User: The target is a DUF960 domain-containing protein from Eubacteriales.

Target sequence: MFDRERYLTKGVAKEIEVEMQILLWSLVDNLQPPKDYLQVFELLKLSNGSTRIVHTQEEPEYRSEISVDIEVSKERLKIFIIDSGEYSTMLLSSEY

Starting minibinder: SPLFLFLIGLYLYYKKMGDEEKAEKAFKFLKKLASEEEIKEYIEKHGDEFNVNPDEDDDKPFLFKLAN

Predicted starting complex, target first:
């Protein structure tokens, strides 16, 4: 799971810094199996320019929070990483 | 590796879009995975296999690599 070709949407390419994209993939890669097909990331812009990342999956239930020095353009963004079997896709929740 | 191929596709996409800043960032990450020469040779040999601008439909994912 999450070990095949990796795609992203135009929206992610426009809105999310390269460093953040790589970090989100790494968070999925480092997650302990079993992994849910839907990985949810909430990116929250902090007043100091850092970003809070809330990573969740439903089954098995998992939640983590980290803060990173990678800027986001908006106060709040929600990102999905979805495994479709033959490939995985990173997309904005608004693009779902 | 899936990360290497993702970064190749990302680099080619940003170059095609004319976003040199993001293209440079993607290349920086590629250099953590391989030498600059290896990256350039891979792109020369396989770059046409990547579908980095399929069309304007927002529902379609970007492709890093096409099977030929």
């Amino acid at each position: 799971m999450f070990d095949r070709e990796r795609y992203l949407t135009k929206g992610v390419a426009k809105e999310i810094e390269v460093e953040m994209q790589i970090l989100l993939w790494s968070l999925v890669d480092n997650l302990q199996p079993p992994k849910d097909y839907l990985q949810v990331f909430e990116l929250l812009k902090l007043s100091n320019g850092s970003t809070r990342i809330v990573h969740t999956q439903e089954e098995p239930e998992y939640r983590s929070e980290i803060s990173v020095d990678i800027e986001v353009s908006k106060e709040r963004l929600k990102i999905f990483i979805i495994d479709s079997g033959e490939y995985s896709t990173m997309l904005l929740s608004s693009e779902y | 590796s899936p990360l290497f191929l993702f970064l190749i596709g990302l680099y080619l996409y940003y170059k095609k879009m004319g976003d040199e800043e993001k293209a440079e960032k993607a290349f920086k990450f590629l250099k953590k995975l391989a030498s600059e020469e290896e990256i350039k040779e891979y792109i020369e040999k396989h770059g046409d296999e990547f579908n980095v601008n399929p069309d304007e439909d927002d529902d379609k994912p970007f492709l890093f690599k096409l099977a030929n």

Model: All structures and binding effects here are computed estimates that only experiments could confirm.

User: What happens in the first trial, with Leu10Ser in the binder's first helix and Phe64Trp in its loop?

Model: The pair is predicted to diminish binding, so the starting design remains the reference. Leu10 rests against the target's Leu8 and Val18, whereas the small, polar serine only grazes target Leu8 and Gln21. At binder position 64, tryptophan trades the target's Arg6 for Leu8. Lost hydrophobic packing is a plausible cost, though neither mutation is isolated.

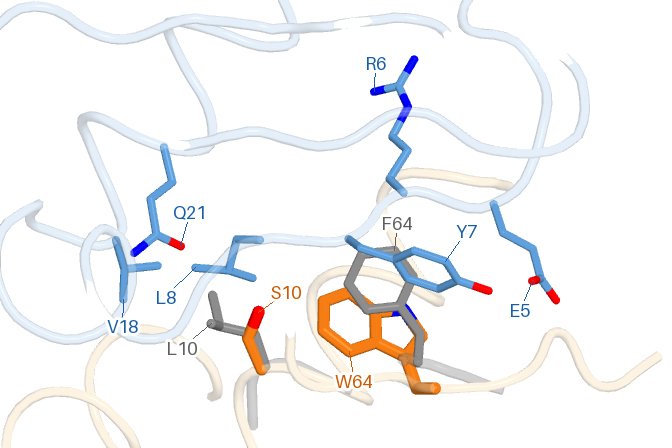
Leu10Ser and Phe64Trp near target Arg6, Leu8, Val18 and Gln21, with old side chains gray, new ones orange and target residues blue. Only one of the repeated predictions is pictured each time, with dashes for its possible hydrogen bonds; some don't hold up in repeat predictions, and the text doesn't count them.

User: What about Pro2Glu, at the start of the first helix, with Phe62Glu in the loop?

Model: This design scores below the reference. Binder position 2 keeps the target's Arg6 but loses Asp3, whose negative charge may suit glutamate poorly. Phe62 lies against target Leu8 and Thr9 and shares a backbone hydrogen bond with Leu8. Glu62 gives all that up and merely brushes target Lys10.

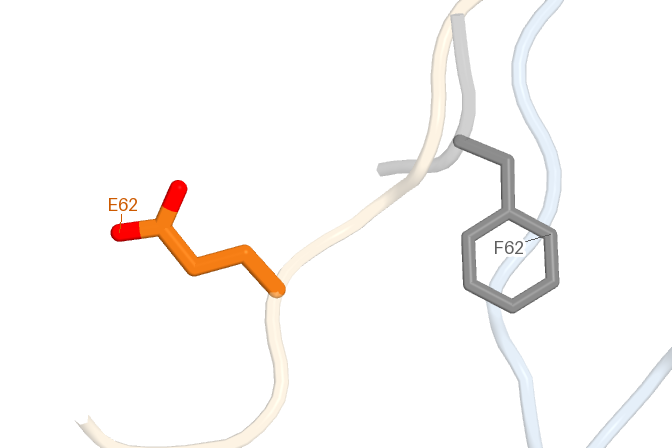
Phe62Glu, with the old binder laid onto the new pose and no target residue near enough to draw.

User: And Pro2Glu with the loop mutation Asn53Gly?

Model: That is computed to be unfavorable. Glu2 again touches the target's Arg6 without Asp3. Asn53 has no lasting contact, and glycine hardly reaches the target's Lys10. Binder Leu63 gains a backbone hydrogen bond with target Leu8, but binder Tyr14 and Lys25 lose packing against target Val18 and Glu19, respectively. Pro2Glu is common to both setbacks, which suggests a cost without proving one.

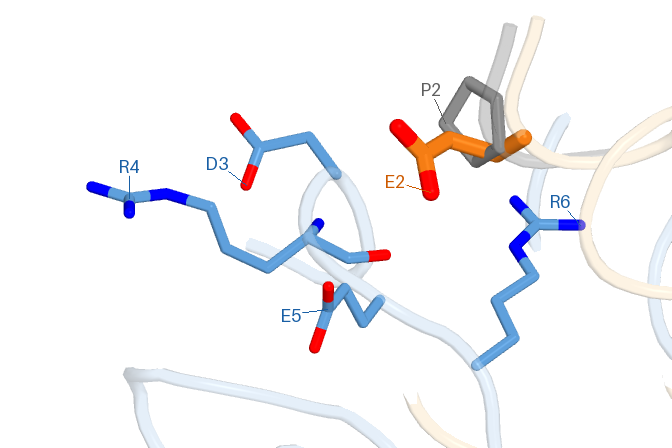
Pro2Glu beside target Asp3, Arg4, Glu5 and Arg6.

User: How does Leu10Tyr fare with Asn53His?

Model: It comes out far behind in the prediction. The binder cannot be placed reliably, so the new contacts are unknown. Tyrosine may be too bulky for the space leucine fills beside the target's Leu8 and Val18, but a contribution from His53 cannot be excluded.

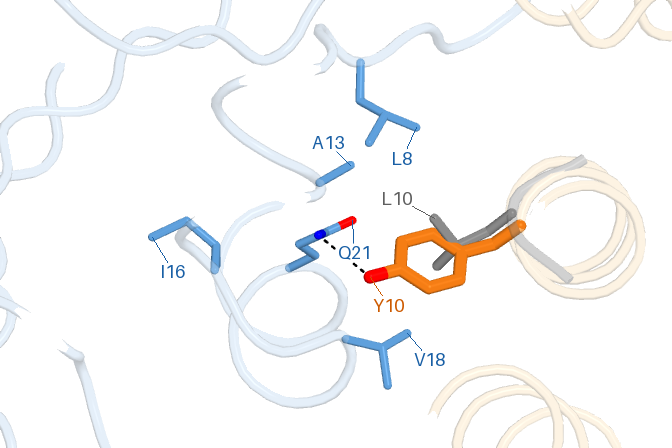
Leu10Tyr among target Leu8, Ala13, Ile16, Val18 and Gln21.

User: Suppose the loop takes Pro61Phe and Phe62Glu together.

Model: Predicted binding is essentially unchanged, and the reference stays. Pro61 only skims the target's Leu8, while Phe61 reaches target Leu91, Glu95 and Tyr96. Glu62 loses phenylalanine's contacts with target Leu8 and Thr9 but forms a salt bridge with Lys10. The gains may roughly offset the losses.

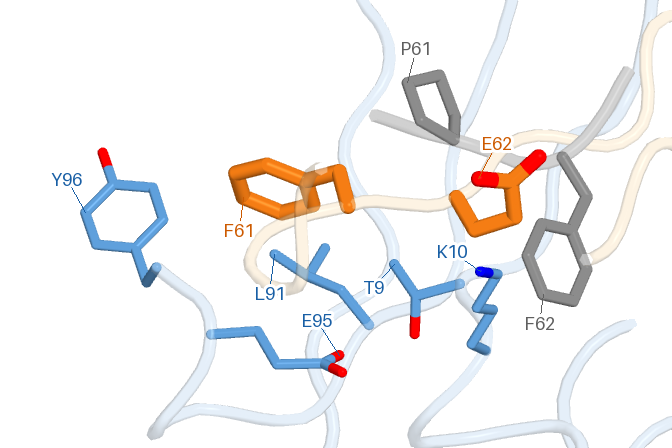
Pro61Phe and Phe62Glu near target Thr9, Lys10, Leu91, Glu95 and Tyr96, with the old binder laid onto the new pose.

User: What do Tyr14Arg in the first helix and Asp55Glu in the loop do?

Model: They are predicted to destabilize the complex severely. No trustworthy pose emerges, so only the old contacts offer clues. Tyr14 covers the target's Ala13 and Val18 and hydrogen-bonds to Gln21 and the Ala13 backbone, while Asp55 uses its backbone to bond to target Lys10. Exchanging a well-seated ring for a flexible, charged chain seems the likelier problem.

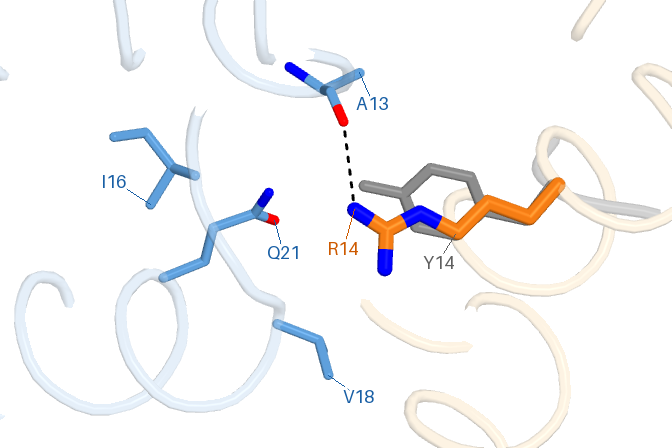
Tyr14Arg beside target Ala13, Ile16, Val18 and Gln21.

User: How about Phe6Leu in the first helix, with Pro61Phe?

Model: The combination is predicted to diminish binding. Phe6 spans the target's Arg6, Leu8, Ile22 and Trp25, and leucine retains only Ile22. Phe61 now settles against target Thr9 and Thr89, while binder Tyr14 loses its bond to target Gln21. Leucine is hydrophobic too, but probably cannot cover as much surface as the ring.

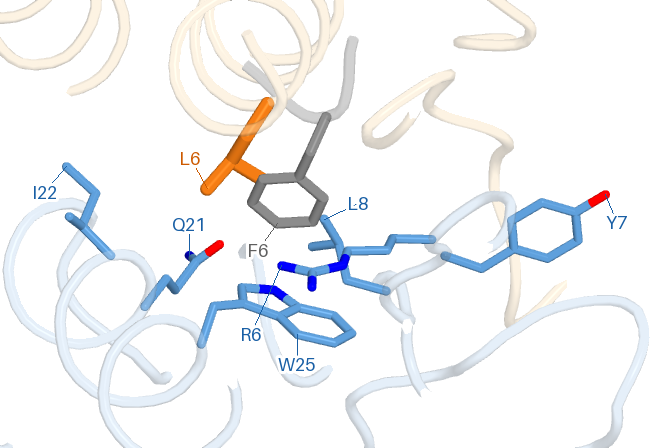
Phe6Leu amid target Arg6, Tyr7, Leu8, Gln21, Ile22 and Trp25.

User: And Phe6Lys with Pro2Glu?

Model: This is computed to be strongly unfavorable, and the binder's position becomes uncertain. Lysine would bring a positive charge into the largely hydrophobic site Phe6 occupies, next to the target's Arg6. That could explain why the drop exceeds those in the earlier Pro2Glu trials.

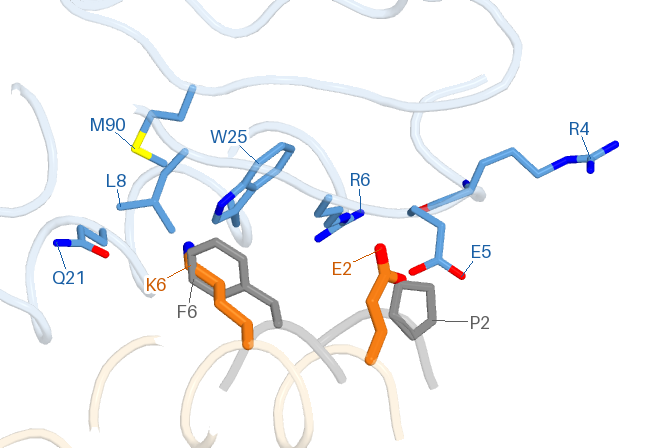
Phe6Lys and Pro2Glu near target Arg4, Glu5, Arg6, Leu8, Gln21 and Trp25.

User: What about Phe6Tyr, with Lys22Arg in the second helix?

Model: These mutations are predicted to boost binding, and the design becomes the reference. Tyr6 preserves the ring's packing and adds hydrogen bonds to the target's Gln21 and Trp25, although binder Tyr14 loses its own bond to Gln21. Arg22 keeps lysine's hydrogen bond to the backbone of target Lys14, gives up Ala13 and Val18, and forms a salt bridge with Glu17. Either set of new polar contacts could account for the gain.

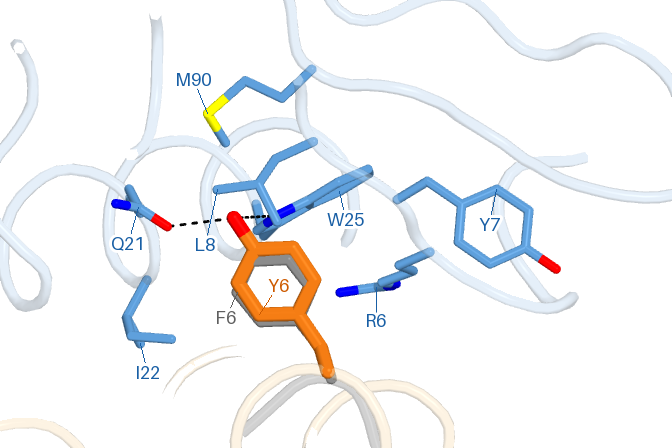
Phe6Tyr amid target Arg6, Leu8, Gln21, Ile22 and Trp25.

User: From there, what follows from Leu7Lys in the first helix and Asp57Glu in the loop?

Model: The design falls far behind in the prediction. Leu7 leans on the target's Ile22, and Asp57 just grazes target Lys10; neither replacement holds a lasting contact. The binder shifts, with its Tyr6 losing the bond to target Trp25 and its Leu10 leaving target Val18. A charge facing the nonpolar Ile22 may be what unsettles the helix.

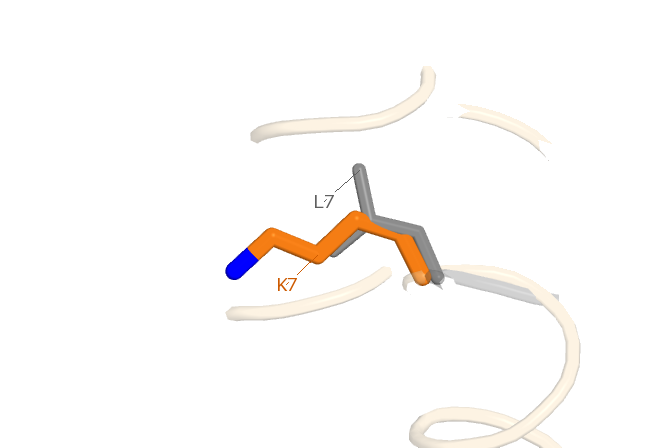
Leu7Lys, with the old binder laid onto the new pose and no target residue within drawing range.

User: And Arg22Phe with the loop mutation Pro54Val?

Model: They are predicted to destabilize the complex greatly. Phe22 touches the target's Glu17 but can reproduce neither arginine's salt bridge nor its hydrogen bond to the backbone of target Lys14. Val54 replaces proline's backbone hydrogen bond to target Lys10 with simple packing. Lost polar contacts are a reasonable explanation, though this trial cannot divide the cost between the mutations.

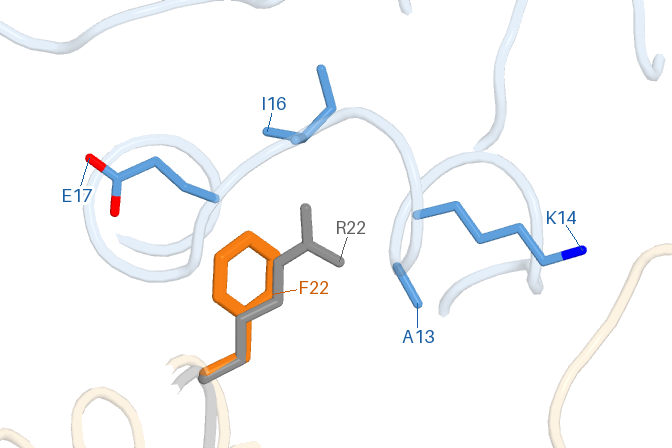
Arg22Phe beside target Ala13, Lys14, Ile16 and Glu17.

User: What if Tyr6Leu accompanies Arg22Lys?

Model: The result scores far below the reference. Leu6 touches only the target's Trp25, losing tyrosine's hydrogen bonds and broad coverage. Lys22 bonds to the backbone of target Ala13 and Lys14 but lacks the Glu17 salt bridge. Both trials with leucine at binder position 6 fall behind, consistent with a preference for an aromatic ring there.

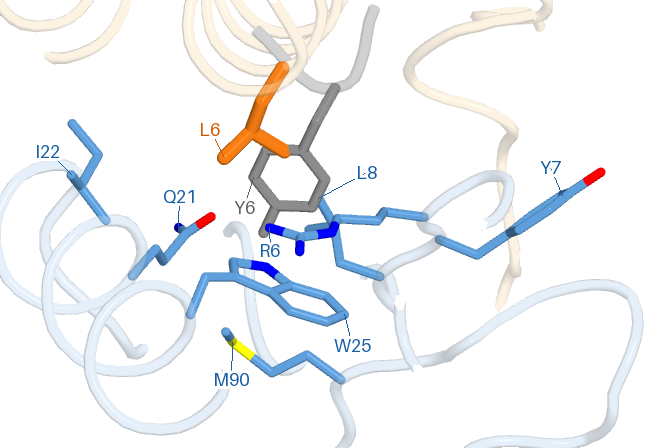
Tyr6Leu amid target Arg6, Leu8, Gln21, Ile22 and Trp25.

User: How does Leu3Met in the first helix do with Pro54Val?

Model: The pair is computed to be favorable, and both mutations enter the reference. Leu3 barely reaches the target's Ile22, whereas the longer, flexible methionine lies against target Arg6 and Trp25. Val54 has no persistent contact, and binder Asp55 picks up a backbone hydrogen bond to target Lys10. Methionine's added packing is the more visible gain. Since valine is tolerated here, Arg22Phe looks the likelier cause of the earlier drop.

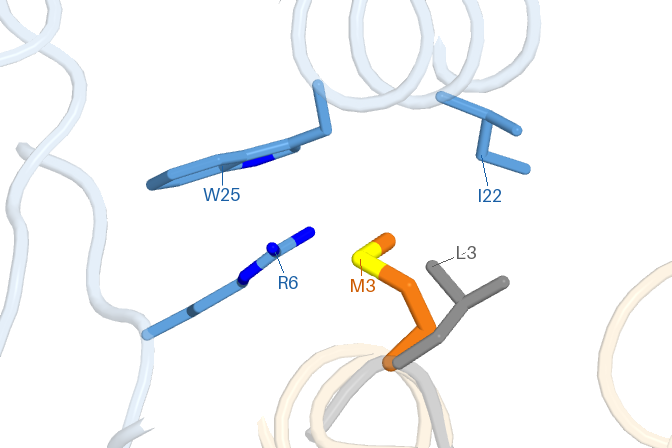
Leu3Met near target Arg6, Ile22 and Trp25.

User: What about Lys60Glu and Leu63Gly, both in the loop?

Model: They are predicted to stabilize the complex and are carried into the new reference. Lys60 only brushes the target's Lys10, while Glu60 bonds to it through its backbone, and the charge reversal may ease repulsion. Gly63 sheds leucine's packing on target Leu8, Thr9, Lys10 and Ala13 but keeps the backbone hydrogen bond with Leu8. Binder Leu10, Tyr13 and Tyr14 gain contacts with target Gln21, Lys10 and Val18, respectively, perhaps because the slimmer loop makes room for the helix.

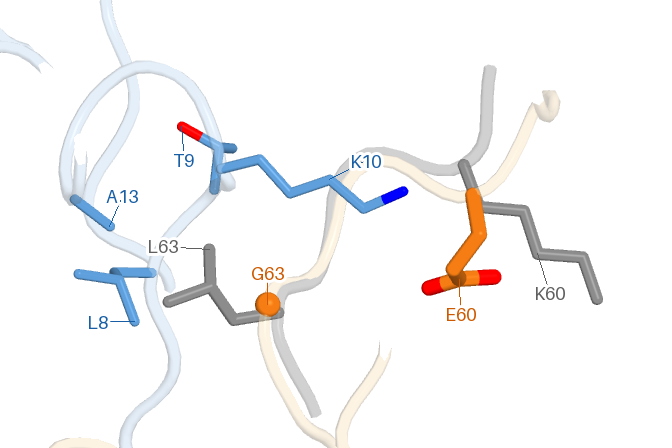
Leu63Gly and Lys60Glu along target Leu8, Thr9, Lys10 and Ala13.

User: And Tyr14Thr with Lys25Arg in the second helix?

Model: Together they are predicted to diminish binding sharply. Thr14 keeps none of tyrosine's contacts with the target's Ala13, Val18 and Gln21, and neighboring binder Leu10 slips off target Leu8 and Gln21. Arg25 still touches target Val18 but lacks lysine's salt bridge with Glu17. As with Tyr14Arg, removing the ring may be costly, though neither trial isolates it.

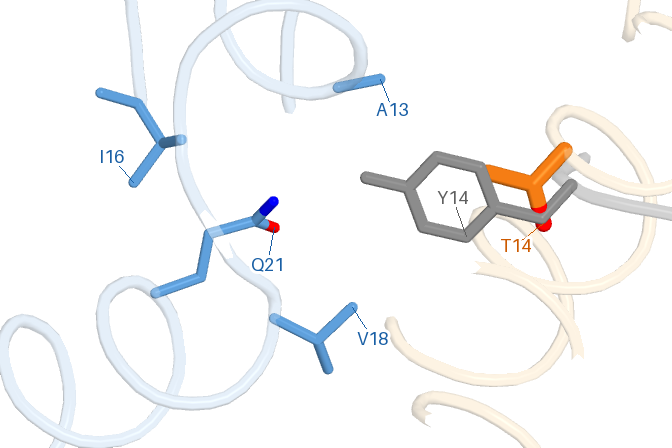
Tyr14Thr beside target Ala13, Ile16, Val18 and Gln21.

User: What happens with Pro2Gln and Phe62Val?

Model: This design comes out behind in the prediction. Gln2 keeps the target's Arg6, adds Asp3, and hydrogen-bonds to the backbone of target Phe2 and Arg4. In the reference, Phe62 sits against target Tyr7, Tyr87 and Thr89; valine instead touches Leu8 and pairs with its backbone. Binder Tyr14 also loses target Val18 and Gln21. The lost aromatic contacts may outweigh the new hydrogen bonds.

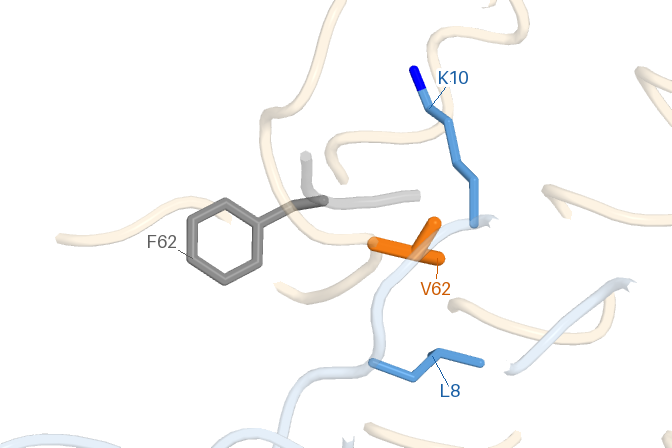
Phe62Val near target Leu8 and Lys10, with the old binder laid onto the new pose.

User: Which design is best overall?

Model: It is the one carrying Leu3Met, Phe6Tyr, Lys22Arg, Pro54Val, Lys60Glu and Leu63Gly. It is predicted to bind far better than the start, with a confidently modelled interface.

Final sequence: SPMFLYLIGLYLYYKKMGDEERAEKAFKFLKKLASEEEIKEYIEKHGDEFNVNVDEDDDEPFGFKLAN

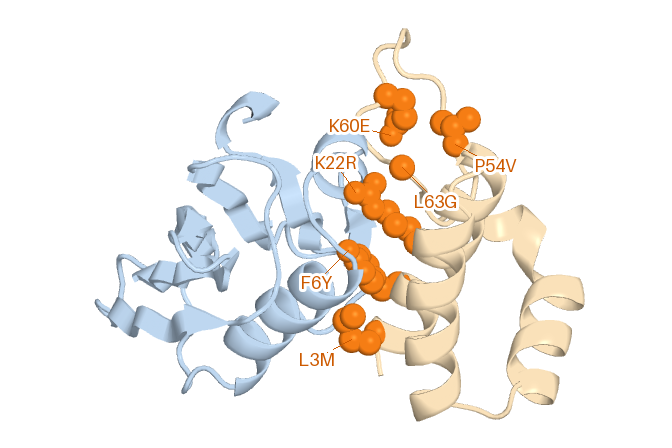
The whole final complex, with the target pale blue, the binder pale orange and side chains that differ from the start as orange spheres.

User: What does this target want from a binder?

Model: The predictions favor a helix covering the target's Leu8, Ala13, Val18, Ile22 and Trp25. On the binder, that means tyrosines at 6 and 14, whose rings pack while their hydroxyls reach target Gln21, leucines at 7 and 10, and methionine at 3. Binder Tyr13 and Phe29 extend this surface, though neither is varied. In the second helix, binder Arg22 and Lys25 supply positive charge for the target's Glu17.

The favored loop follows the target's Tyr7, Leu8 and Lys10 with backbone hydrogen bonds. It has acidic residues near target Lys10, including Asp58 and Glu60, room for glycine at 63, and Phe62 against target Tyr7 and Tyr87.

The predictions disfavor designs that lose the ring at binder position 6 or 14, put charge at 6 or 7, place serine or tyrosine at 10, use phenylalanine at 22, or replace Pro2 with glutamate or glutamine. Because every trial pairs mutations, these preferences for individual positions remain inferences.